Student: The target is integration host factor subunit beta from a Marinimicrobia bacterium: MTKAEIVEGVSQATGLTKVETETVMNGIMSTIISALENERRVELRGFGTFGVKRRDPRKARNPGTGETVFLPERYVPTFKPSALLRKNVNSALME
The starting minibinder is: GESEYDSNLSIDEIFKIVEEVVEEIAKENGLSVKKYFAKAVVEGIDEDKAEEMVEKALKKFPKKGPSPAKLATMFYIYMILVLAQ
Every structure here, and every gain, loss or tie, is computed rather than measured.

The first mutant changes the binder's isoleucine 45 to methionine. Ile45 sits in a loop, against the target's Pro81. Is predicted binding improved over the starting design?

Tutor: No, it declines sharply, and the mutant has no reliable placement on the target. Compact, branched isoleucine may fit against the proline ring better than long, flexible methionine. We keep the starting design.

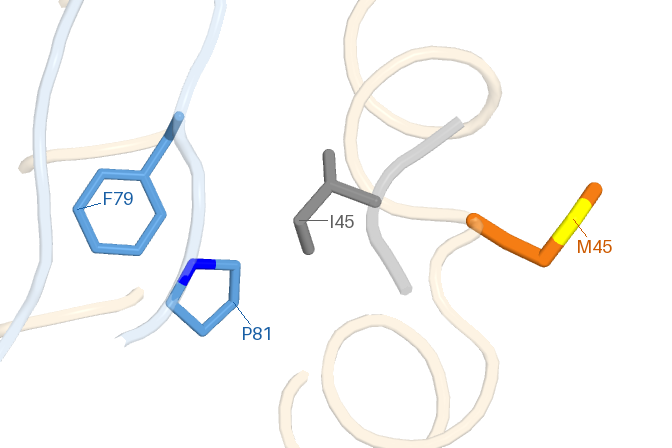
Isoleucine 45 to methionine, overlaid on the earlier pose near Phe79 and Pro81, with the old side chain gray, the new one orange and target residues blue. Throughout, dashed lines are the polar contacts of just the one model drawn; a bond that most other predictions lack is treated as absent in the text.

Student: Phe15 in the binder's first helix lies against the target's Lys3 and Met29. Is phenylalanine 15 to isoleucine likely to gain or lose affinity?

Tutor: Likely to lose a great deal, and how it would dock is uncertain. Isoleucine is still hydrophobic, but perhaps cannot replace a flat ring against those long side chains.

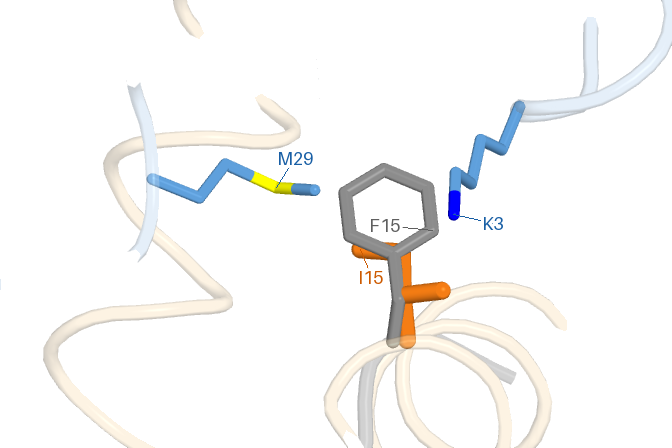
Phenylalanine 15 to isoleucine, with the target's Lys3 and Met29.

Student: Does alanine 84 to serine tend to improve or spoil binding? Ala84, in the binder's fourth helix, touches the target's Phe47.

Tutor: It tends to spoil predicted binding. Serine still touches Phe47, but the binder's Val41 loses the target's Leu85 and Arg86, and its Ile45 loses Pro81. A hydroxyl may be unwelcome on this oily surface.

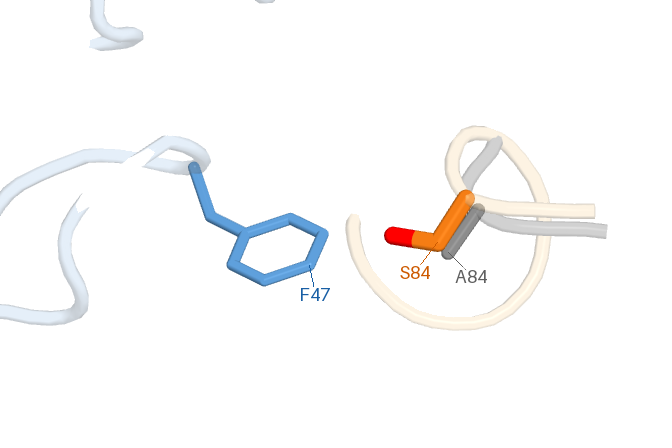
Alanine 84 to serine, beside the target's Phe47.

Student: Glu19 in the binder's first helix rests on the target's Thr2 and Lys3, and hydrogen-bonds to the Lys3 backbone. Does glutamate 19 to aspartate improve on the best design so far?

Tutor: No, predicted binding falls steeply, with no trustworthy arrangement of the complex. The charge is unchanged, but aspartate is one carbon shorter and may not reach that backbone.

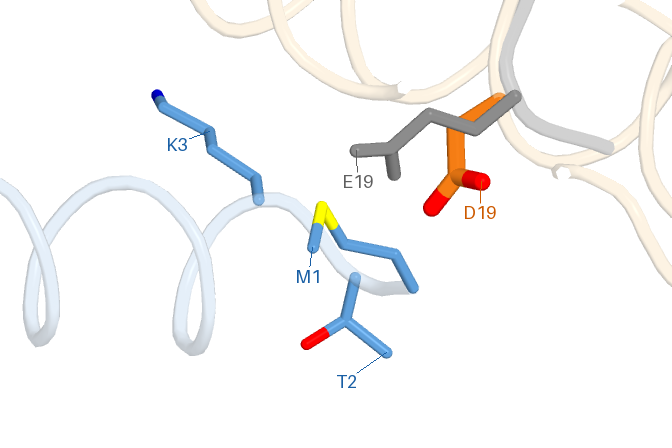
Glutamate 19 to aspartate, near the target's Met1, Thr2 and Lys3.

Student: How would you assess valine 41 to leucine? Val41, in the binder's second helix, nestles against the target's Pro81, Leu85 and Arg86.

Tutor: It is likely to lose much of its affinity, and no dependable binding position emerges. The space may be too snug for an extra carbon and different branching.

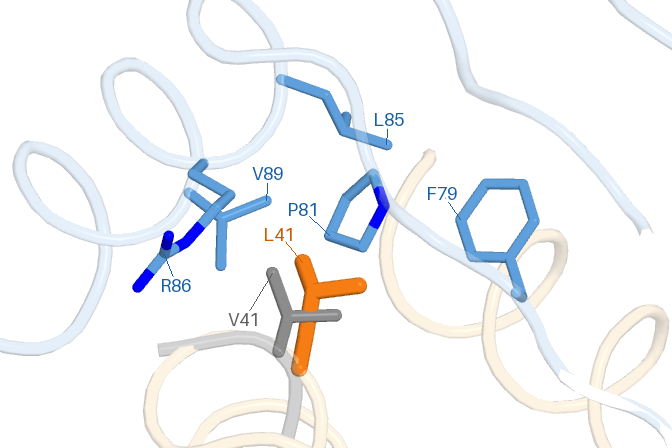
Valine 41 to leucine, among the target's Phe79, Pro81, Leu85, Arg86 and Val89.

Student: The binder's Met79, in helix four, meets the target's Phe79. Does methionine 79 to tyrosine help or hurt?

Tutor: It hurts predicted binding badly, leaving the docking unresolved. Methionine can bend around an aromatic neighbor, whereas a rigid tyrosine ring may find no room.

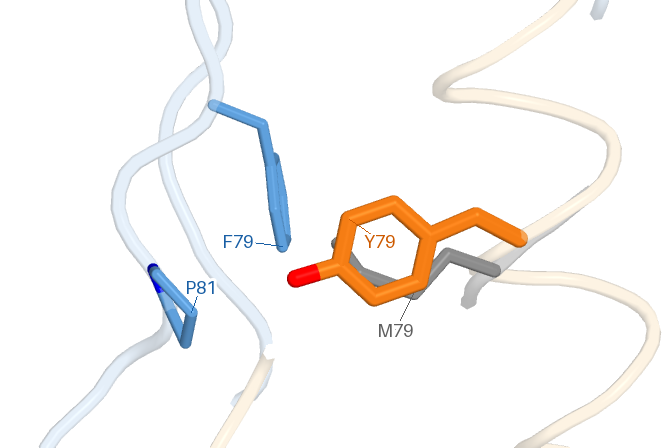
Methionine 79 to tyrosine, with the target's Phe79 and Pro81.

Student: Glu51 in the binder's third helix forms salt bridges with the target's Arg55 and Arg74. Is binding improved by glutamate 51 to alanine?

Tutor: No, it is predicted to decline greatly, and the binder cannot be placed with confidence. Alanine has neither the charge nor the reach to pair with those arginines, so the bridges are probably an important anchor.

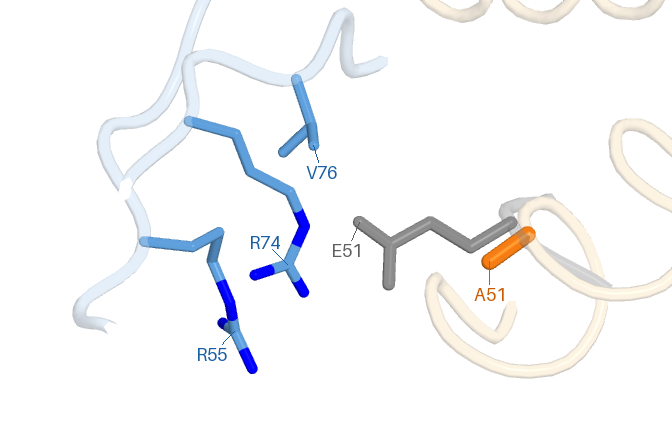
Glutamate 51 to alanine, near the target's Arg55, Arg74 and Val76.

Student: In the same helix, Asp48 makes salt bridges with the target's Arg55 and Arg58. Would aspartate 48 to asparagine gain or lose affinity?

Tutor: It is likely to gain. Asn48 hydrogen-bonds to both arginines, rests against Arg58 and bonds to it through the backbone too. Some contacts go, including the hydrogen bond from the binder's Tyr76 to the target's Pro77. A neutral amide may fit closely while costing less to strip of water. This becomes the best design so far.

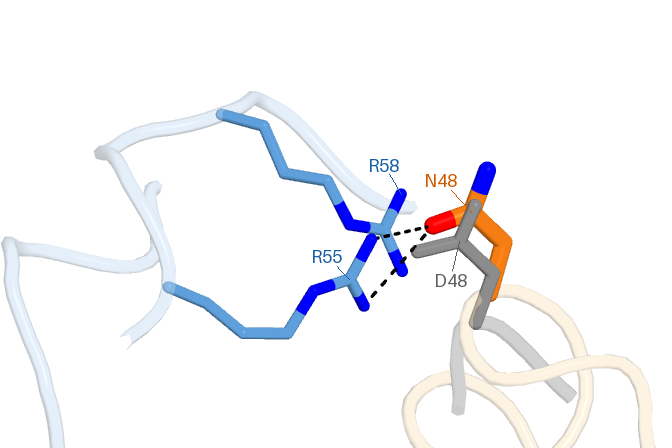
Aspartate 48 to asparagine, with the target's Arg55 and Arg58.

Student: Lys70 in the binder's fourth helix leans on the target's Ile33. Does lysine 70 to arginine tend to improve or spoil binding?

Tutor: It seems to do neither in the prediction. Arginine touches Ile33 too, and the binder's Val41 regains the target's Leu85. Either long side chain can apparently cover the isoleucine. Lysine stays for now.

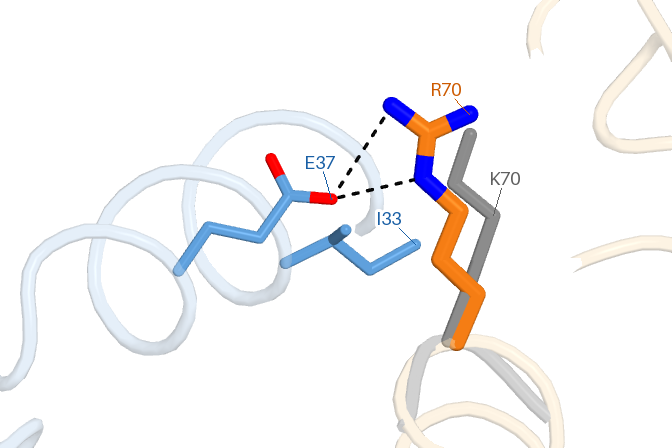
Lysine 70 to arginine, near the target's Ile33 and Glu37.

Student: The binder's Ala72, in that helix, touches Pro77 on a target strand. Does alanine 72 to glutamine bind better than the best design so far?

Tutor: Yes, predicted binding improves. Gln72 keeps the contact and adds a hydrogen bond to the Pro77 backbone, probably because it can reach a polar group that a methyl cannot satisfy. The binder's Val41 also picks up the target's Leu85 and Val89, though its Ala69 slips off Pro77. Gln72 is carried forward with Asn48.

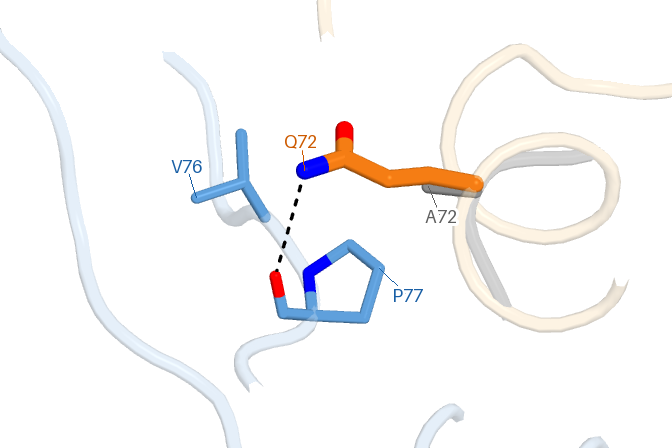
Alanine 72 to glutamine, beside the target's Val76 and Pro77.

Student: On that background, is lysine 70 to arginine likely to gain or lose affinity? The lysine still touches the target's Ile33.

Tutor: Likely to gain. Arg70 holds Ile33 and now forms a salt bridge with the target's Glu37, while the binder's Lys56 meets the target's Gly64. The same mutation was neutral before, so Gln72 may seat the helix in a way that lets arginine reach the acid. Arg70 joins the best design so far.

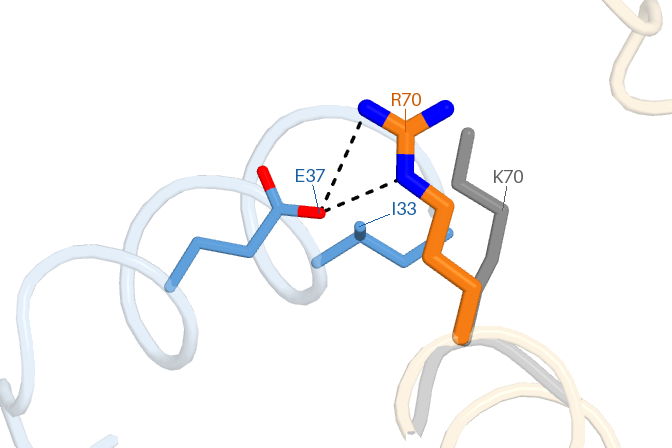
Lysine 70 to arginine in the Gln72 design, with the target's Ile33 and Glu37.

Student: Leu83, late in the binder's fourth helix, contacts the target's Val89. Does leucine 83 to phenylalanine help or hurt?

Tutor: It is predicted to hurt. The ring still touches Val89, but the binder's Ile45 leaves the target's Pro81, and its Glu19 no longer rests on Lys3. The added bulk may nudge the binder out of position.

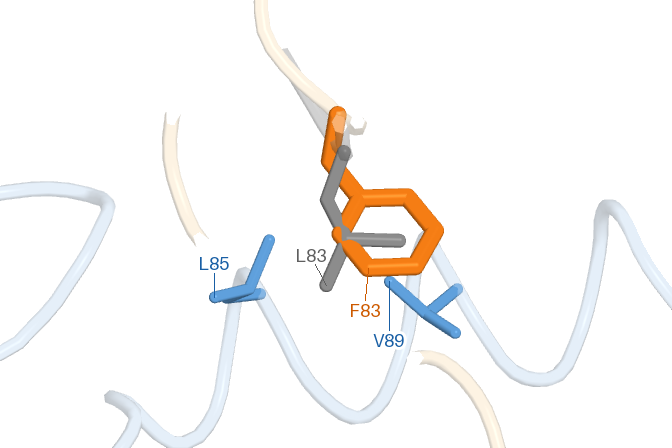
Leucine 83 to phenylalanine, near the target's Leu85 and Val89.

Student: The binder's Asn48 hydrogen-bonds to the target's Arg55 and Arg58. Does asparagine 48 to glutamate improve binding?

Tutor: No, predicted binding declines. Glu48 finds no lasting partner, although the binder's Glu47 now bridges to Arg55. Both acids rank below asparagine here, suggesting that length and hydrogen-bond geometry matter more than opposite charge.

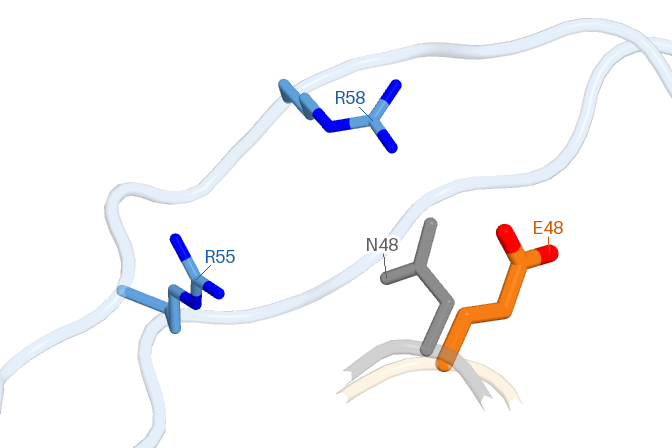
Asparagine 48 to glutamate, with the target's Arg55 and Arg58.

Student: Back at the binder's Leu83, against the target's Val89, how would you assess leucine 83 to serine?

Tutor: It is likely to lose a lot of affinity. Serine only grazes the target's Leu85 and Val89, and the binder's Lys59 loses a salt bridge to the target's Glu67. Taken with phenylalanine, this suggests the site wants a medium-sized hydrophobic group, and that small and polar is the costlier departure.

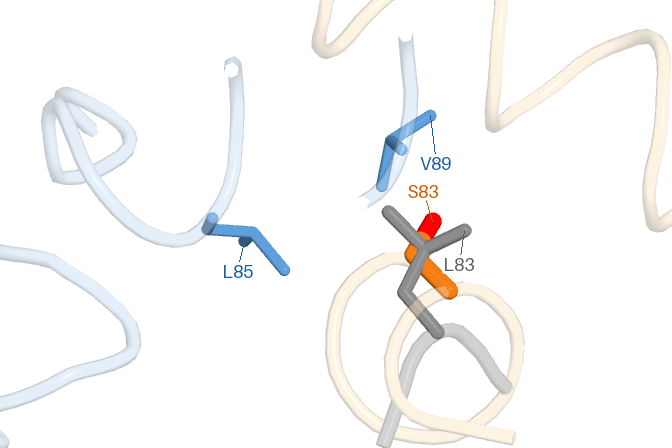
Leucine 83 to serine, beside the target's Leu85 and Val89.

Student: Lys56 in the binder's third helix lies along the target's loop at Pro63 and Gly64. Does lysine 56 to phenylalanine tend to improve or spoil binding?

Tutor: It tends to spoil it in the prediction. Phe56 keeps no stable hold on the target, and the binder's Asn48 loses its hydrogen bond to Arg55. A flexible lysine may follow this loop better than a stiff ring.

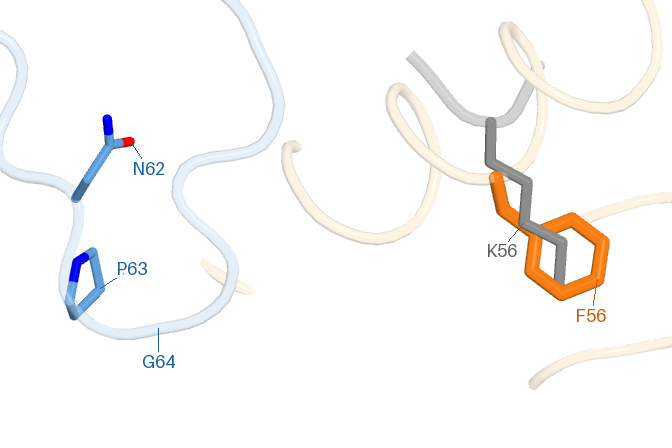
Lysine 56 to phenylalanine, near the target's Asn62, Pro63 and Gly64.

Student: Ile77 in the binder's fourth helix sits against the target's Met29, Ile32 and Phe50. Is isoleucine 77 to lysine an improvement on the best design so far?

Tutor: No, predicted binding drops drastically, and no credible complex forms. Lysine would probably bury a charge among hydrophobic residues, with nothing to compensate for the water it sheds.

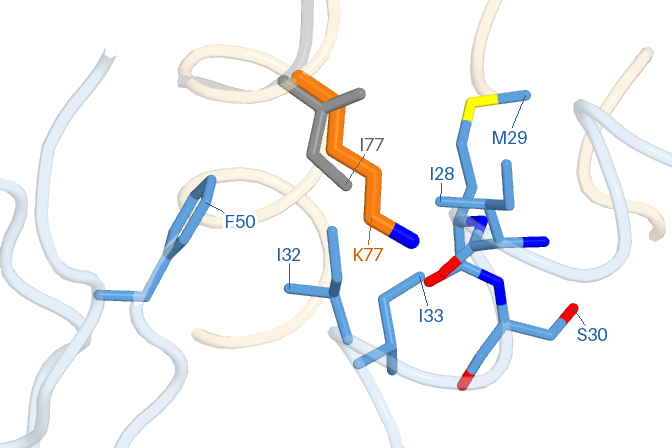
Isoleucine 77 to lysine, overlaid on the earlier pose among the target's Ile28, Met29, Ser30, Ile32, Ile33 and Phe50.

Student: The binder's Val82, also in helix four, just brushes the target's Met1. Would valine 82 to methionine gain or lose affinity?

Tutor: It is likely to lose. Met82 makes fuller contact with Met1, and the binder's Leu81 reaches the target's Ile6, while its Glu19 stops resting on Lys3. These contacts do not clearly explain the loss.

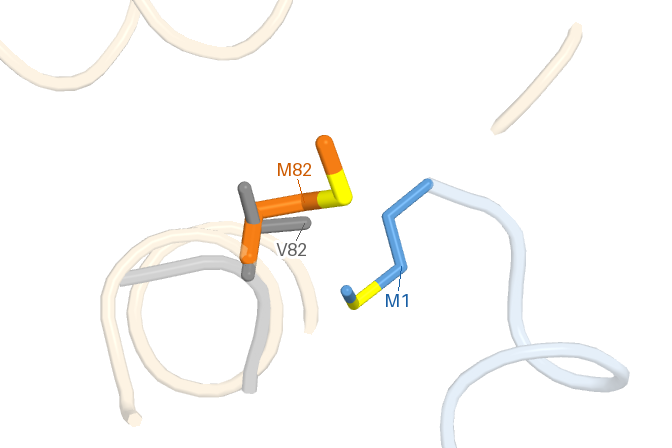
Valine 82 to methionine, beside the target's Met1.

Student: Ala69, in the same helix, now only skims the target's Pro77. Does alanine 69 to glycine help or hurt?

Tutor: It seems to do neither to predicted binding. Glycine is just as marginal a contact, and the binder's Arg70 settles against the target's Glu37. The methyl probably contributes little. Alanine stays.

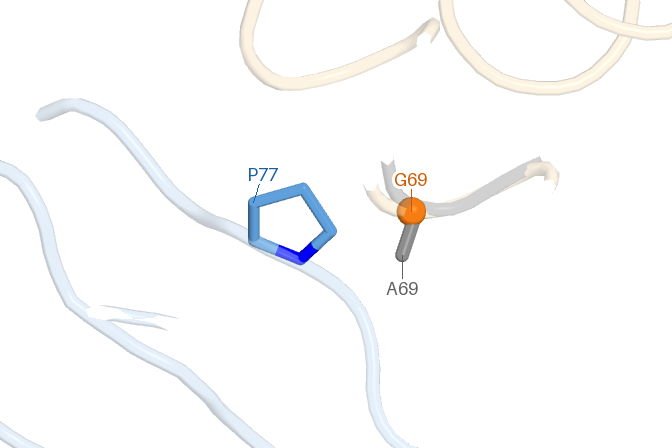
Alanine 69 to glycine, near the target's Pro77.

Student: Returning to the binder's Phe15, against the target's Lys3 and Met29, does phenylalanine 15 to alanine improve binding?

Tutor: No, predicted binding declines. Alanine loses Met29 and hardly reaches Lys3, so the ring probably supplies useful packing. Isoleucine fell further, albeit on an earlier background, so size alone is unlikely to explain this position.

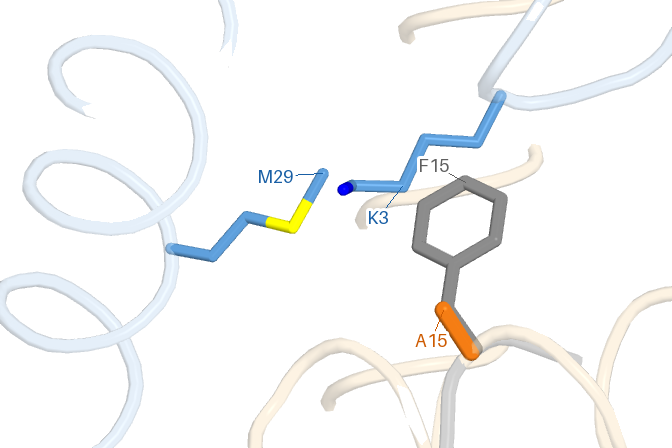
Phenylalanine 15 to alanine, with the target's Lys3 and Met29.

Student: Which design comes out best overall?

Tutor: The one combining aspartate 48 to asparagine, alanine 72 to glutamine and lysine 70 to arginine. It is predicted to bind far better than the start, with a confidently modelled interface. Its sequence is: GESEYDSNLSIDEIFKIVEEVVEEIAKENGLSVKKYFAKAVVEGIDENKAEEMVEKALKKFPKKGPSPARLQTMFYIYMILVLAQ

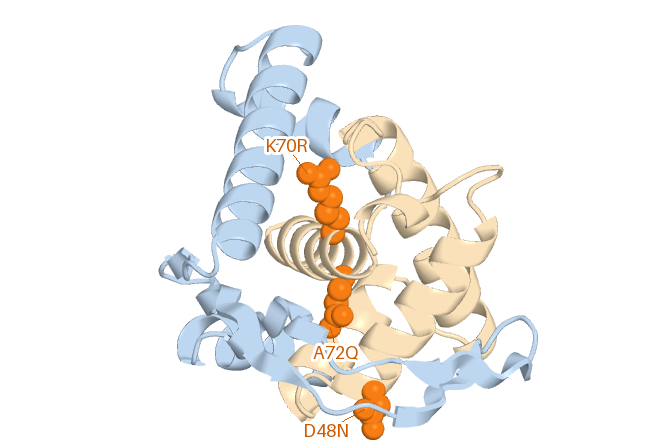
The final complex, with the target pale blue, the binder pale orange and side chains that differ from the start as orange spheres.

Student: What does this target want from a binder?

Tutor: The predictions favor a closely fitted hydrophobic center. The binder's fourth helix lays Ile77 on the target's Met29, Ile32 and Phe50, Met79 on Phe79, Leu83 on Val89 and Ala84 on Phe47. Around it, the binder does best with a ring at 15 and compact branched residues at 41 and 45.

Among the binder's polar positions, they favor glutamate at 19 to reach the target's Lys3 backbone, glutamate at 51 for its arginines, and neutral asparagine at 48 for Arg55 and Arg58. Glutamine at 72 bonds to the target's Pro77 backbone, and with it present, arginine at 70 pairs with Glu37. Flexible lysine at 56 suits the target's Pro63 loop, while 69 tolerates alanine or glycine.

They disfavor charges or hydroxyls in the hydrophobic center, larger side chains at 41, 79, 82 and 83, and shortening either of those glutamates. Even conservative swaps can be costly here, and the predicted gains all come from refining polar contacts around the hydrophobic center.